User: The target is a DUF3168 domain-containing protein from Microbacterium.

Its sequence is: MSTETVREYIVNQIAPRLPTDWKVEPGIPTLGTLSKPVLWVEYTAFEPFAEAPLSKIKASADLCIATNKTDVRKGEDEADESVAELYEAVIVSNTFYSITARKAVFNDAYVGWRMSIEVITTNPAASPAPATEE

The starting minibinder, 93 residues long, is: GESYEEKVERARRKFKREVYKALEAAKDNGKLTDEVIVEIAKRKLAKFIAKVAIIGNGDLDLTPEAVNKVLESLSPEELVKIAKDIMKDLEKQ

Backbone model:
Amino acid sequence: MSTETVREYIVNQIAPRLPTDWKVEPGIPTLGTLSKPVLWVEYTAFEPFAEAPLSKIKASADLCIATNKTDVRKGEDEADESVAELYEAVIVSNTFYSITARKAVFNDAYVGWRMSIEVITTNPAASPAPATEE
Amino acid sequence: GESYEEKVERARRKFKREVYKALEAAKDNGKLTDEVIVEIAKRKLAKFIAKVAIIGNGDLDLTPEAVNKVLESLSPEELVKIAKDIMKDLEKQ
């Protein structure tokens, strides 16, 4: 059984609730010509969770959503719709502690939003190994 | 040019259309129960609340607790009524 990465965990919590026409990238994409919205995750911080620092971590990440629009006026309306859609998926998952978002432009071209989130998850390096130490 | 009130009204119309479309899809699948209606209404209200916040503030800074508290303050009966009123209004168009 493979261990789920923090990035995979975050995506798996929200992706089922996202519009099916969004492209979800595992990390920062090479943004060429976009035909549909693109979502990706950027880690911003990892730190021990104060209550259980070795078994749990607090991961901070940005959920980045870029529209396929370079026209600021058309792109802004589509971006606002996209971040509202992302917010629906994030809040319904009931997993994340902090949710803030601000407007962004990606690759000096594509209008979108950057949503900062925090989540408590299991530290992969601290995973129990009971079969080897008993 | 679009005013704050015009943006909110446009968002409200889109909210109603999205509820209607989701309810029609559930009806077509033979699964339009009160429980499904409540779920659809809550999800689309959360999105609508976010859009209104964006329109008013230009950013999104709503705590999950505050939004969920609003959603949980509505009874299942109130949510079903909201959804059924939307269906009635849009079926006339």

Where does it sit?

Model: It lies along a target helix bearing acidic D80, E81, E85 and E88 and hydrophobic Y87 and I91, and reaches the strand around A101. All structures and outcomes here are computed, not measured.

User: What does A50D do in the binder's second helix?

Model: A50 rests against target Y87. The design underperforms badly in silico. It has no reliable pose, probably because aspartate brings bulk and negative charge into a tight spot on an acidic surface.

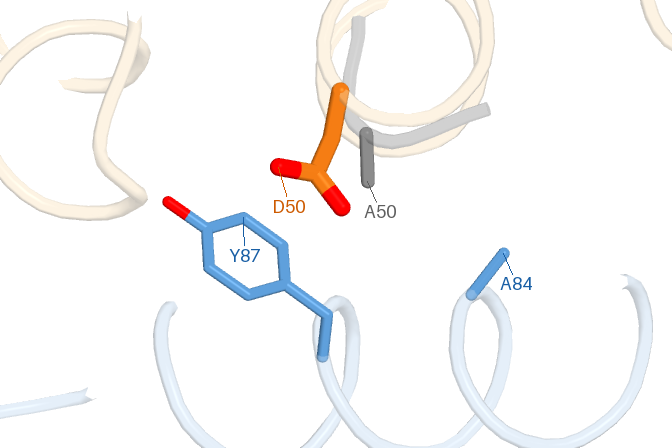
A50D is overlaid on the earlier pose near target A84 and Y87, with the old side chain gray, the new one orange and target residues blue. In every panel, a dashed line is a polar contact in that particular model; some don't hold up in repeat predictions, and the text doesn't count them.

User: What about K51L with D61G?

Model: K51, in helix 2, pairs with target E81 and touches A84, while loop residue D61 contacts target T100. The predicted effect is strongly negative. No dependable pose emerges; losing the salt bridge may matter, but the substitutions cannot be separated.

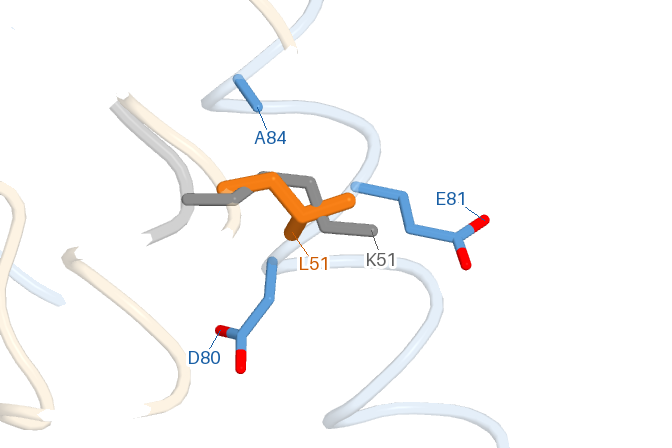
K51L is shown with target D80, E81 and A84.

User: And A50V?

Model: This replaces the alanine against target Y87, and the design comes out far behind in the prediction. Its placement is uncertain. Valine is uncharged, so added bulk or its poorer fit in helices may be responsible.

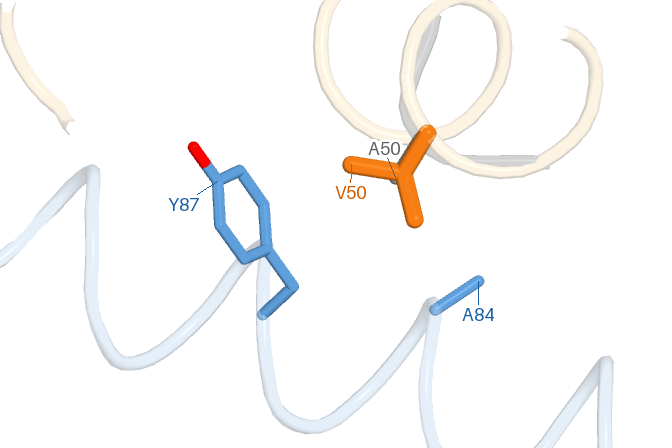
A50V appears beside target A84 and Y87.

User: How does N68D fare in helix 3?

Model: N68 only grazes target I91 and N94. The substitution is predicted to weaken binding. Aspartate finds no lasting contact, and its charge may be unwelcome near the target's backbone carbonyls.

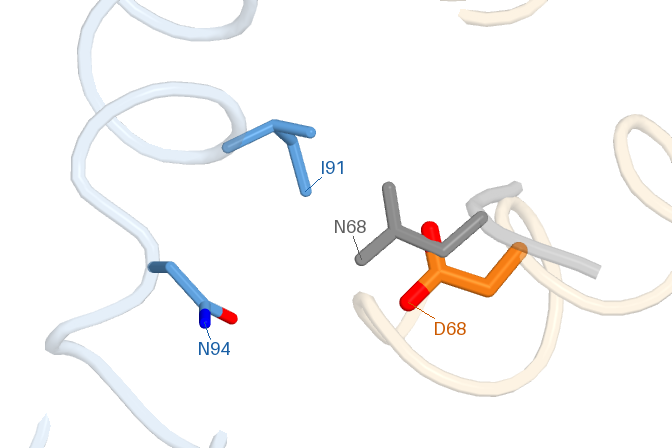
N68D is drawn with target I91 and N94.

User: What happens with P64I in that helix?

Model: P64 nestles against target I91 and I99. This design falls far behind the start in silico. It cannot be placed reliably, perhaps because proline's compact ring both fits the surface and shapes the helix's beginning.

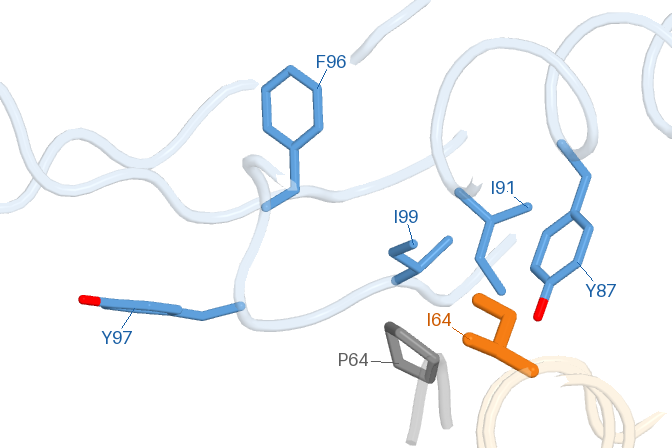
P64I is overlaid on the earlier pose near target I91, F96 and I99.

User: What about D59E and L60I in the binder's loop?

Model: D59 brushes target A101 and W113. L60 contacts target Y87 and A101, with a backbone hydrogen bond to the latter. The pair greatly outperforms the start in silico and becomes the running best. I60 keeps those contacts and adds target V83, while E59 remains peripheral. Better hydrophobic filling is a plausible reason, though neither substitution is tested alone.

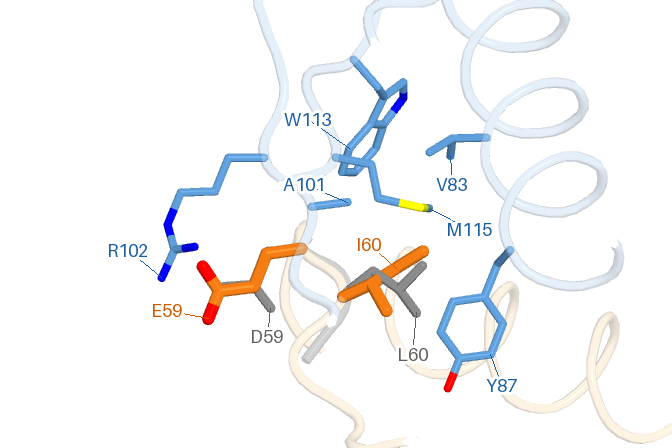
L60I and D59E appear with target V83, Y87, A101, R102 and W113.

User: On that background, what does P64L do?

Model: It removes the proline beside target I91 and I99, and is predicted to weaken binding sharply. Leucine touches target I91, N94 and F96 but leaves I99, suggesting that hydrophobicity cannot replace proline's shape.

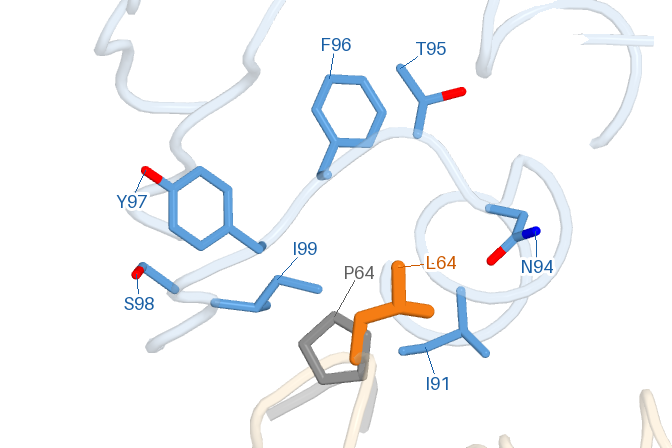
P64L is shown among target I91, N94, F96 and I99.

User: And R43P together with P64Q?

Model: R43, in helix 2, forms a salt bridge with target E88 and touches V92; P64 meets target I91 and I99. The design lands far behind the running best in the prediction. P43 touches target I91 and V92 but loses the bridge, while Q64 makes a backbone hydrogen bond to target I99. Proline may distort helix 2, though either substitution could be costly.

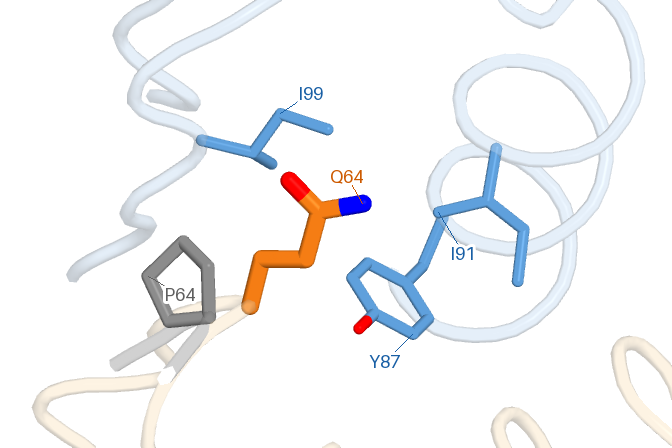
P64Q is shown near target Y87, I91 and I99, with the old binder overlaid on the new pose.

User: What does I60V do?

Model: I60 lies against target V83, Y87 and A101. Shortening it has a large negative predicted effect. Valine keeps its contact and backbone bond with A101 but reaches neither V83 nor Y87, so filling that space appears important.

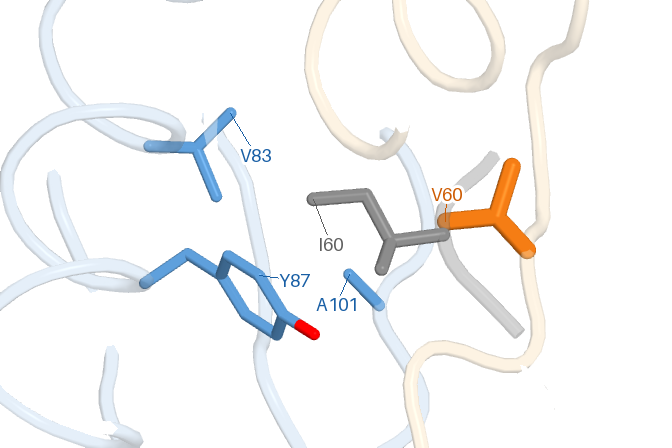
I60V is drawn with target V83, Y87 and A101.

User: How about N68R?

Model: N68 makes only glancing contact with target I91. The design comes out ahead in the prediction, so R68 joins E59 and I60 in the running best. Arginine lies against target I91 and hydrogen-bonds to the backbone of I91, S93 and F96. Its length and branched tip probably let it engage several carbonyls together.

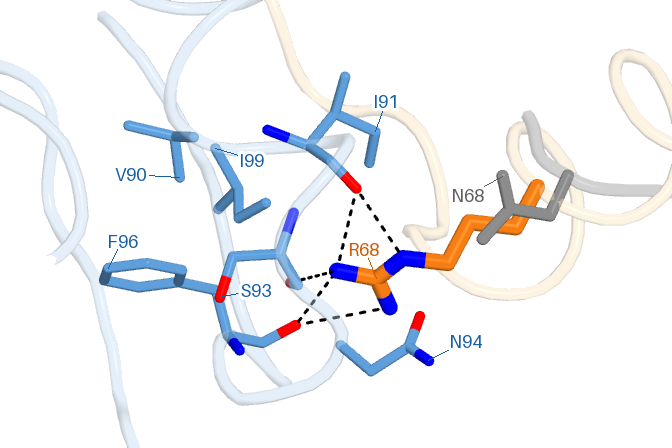
N68R appears with target I91, S93, N94 and F96.

User: What if R68K follows?

Model: R68 holds the target backbone at I91, S93 and F96. Lysine underperforms in silico. It hydrogen-bonds to target N94 instead, suggesting that positive charge alone cannot reproduce arginine's network.

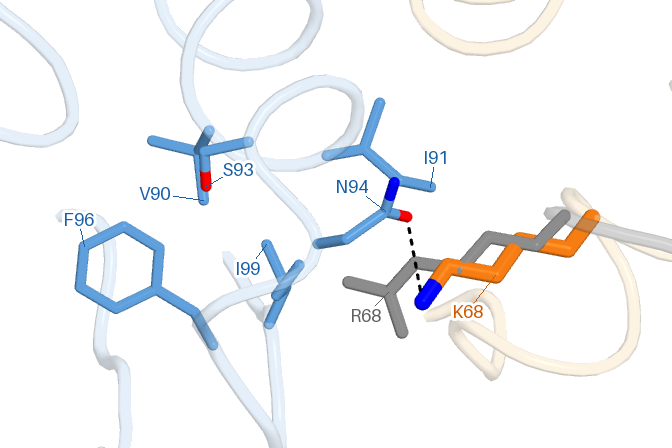
R68K appears with target I91, S93, N94 and F96.

User: And K69A, next door?

Model: K69 has no persistent target contact. Predicted binding is essentially unchanged, and the running best keeps lysine. Alanine also stays clear of the target, as expected outside the interface.

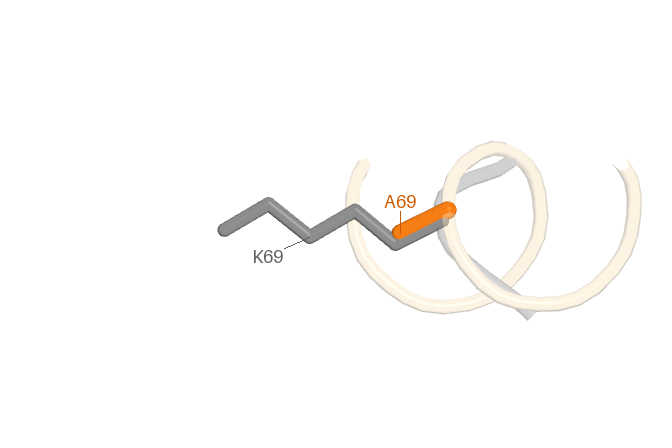
K69A is shown with no target residue close enough to draw.

User: What does K51R do?

Model: K51 pairs with target E81 and touches A84. The design is about level in the prediction and is not carried forward. Arginine retains the bridge, although binder K47 loses its own to E81. Either positive side chain seems acceptable here.

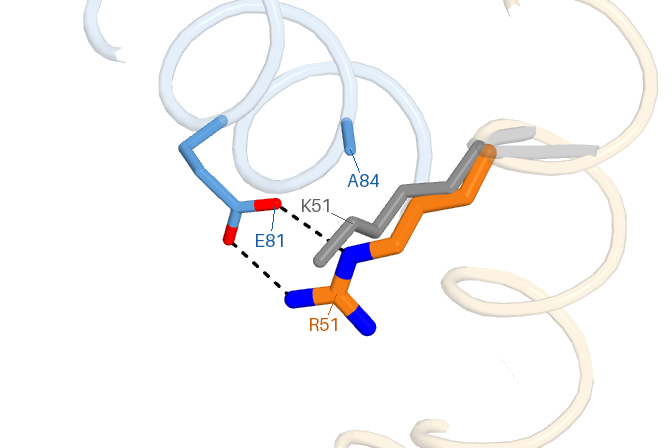
K51R is drawn beside target E81 and A84.

User: What about R43K with K47Y, both in helix 2?

Model: R43 now contacts target R17 as well as E88. K47 bridges to target E81 and E85 and lies against A84 and E88. The predicted effect is roughly neutral, so the running best stands. K43 only skims the target, while Y47 keeps the packing and hydrogen-bonds to E81. Those salt bridges may be dispensable, or the substitutions may offset each other.

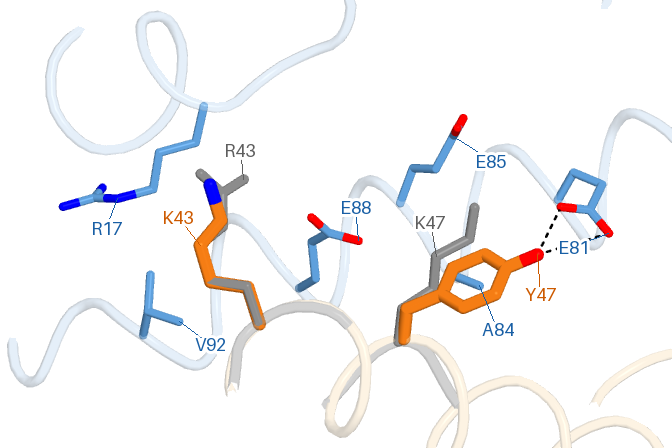
K47Y and R43K appear with target R17, E81, A84, E85 and E88.

User: How do I54V and R68N fare together?

Model: I54, in helix 2, touches target D80 and W113, while R68 bonds to the target backbone around S93. The pair is predicted to weaken binding. V54 keeps both partners, whereas N68 has no stable contact. That points toward the loss of arginine, without excluding a cost from valine.

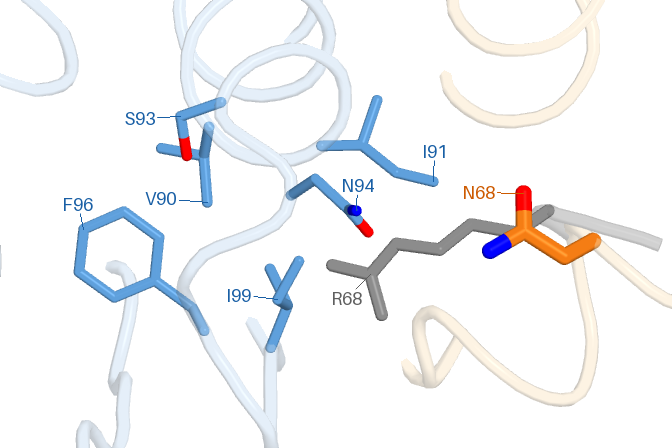
R68N is shown near target I91, S93 and F96.

User: What does A50I do?

Model: A50 sits against target A84 and Y87 in the running best. The design underperforms by a wide margin in silico. Isoleucine also reaches target E88, but binder I60 loses its backbone bond to A101 and binder K44 its bridge to E88. The larger side chain probably wedges the surfaces out of alignment.

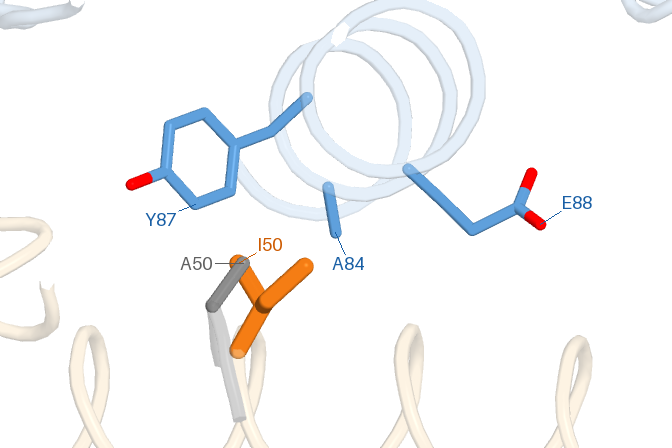
A50I is drawn with target A84, Y87 and E88.

User: And K47Y with I60N?

Model: K47 pairs with target E81 and E85, and I60 fills the space by target V83, Y87 and A101. The predicted effect is strongly negative, with no trustworthy pose. Since K47Y is tolerated alongside R43K, polar asparagine in a hydrophobic site is the likelier cause, though it is not isolated.

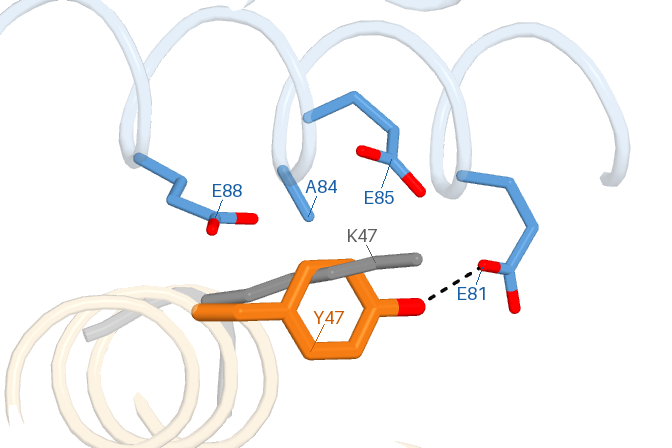
K47Y appears with target E81, A84, E85 and E88.

User: Which design is best overall?

Model: The one carrying D59E, L60I and N68R, which comes out far ahead of the start in the prediction and has a confidently modelled interface.

Its sequence is: GESYEEKVERARRKFKREVYKALEAAKDNGKLTDEVIVEIAKRKLAKFIAKVAIIGNGEIDLTPEAVRKVLESLSPEELVKIAKDIMKDLEKQ

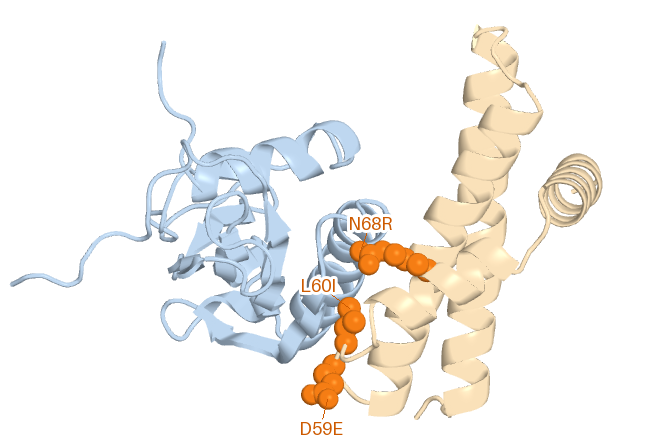
The final complex shows the target in pale blue and the binder in pale orange, with side chains that differ from the start as orange spheres.

User: What does this target want from a binder?

Model: The predictions favor isoleucine at binder position 60, reaching target V83 and Y87 while its backbone pairs with A101, and arginine at 68, bonding to the target backbone at I91, S93 and F96. They also favor a small alanine at 50 against target A84 and Y87, and proline at 64 beside target I99. Positive side chains at binder positions 43, 44, 47 and 51 complement the acidic helix, with some latitude: arginine serves at 51, as does tyrosine at 47 alongside lysine at 43.

They disfavor extra bulk or negative charge at 50, replacing proline at 64, a smaller or probably a polar side chain at 60, and lysine, asparagine or aspartate in place of arginine at 68.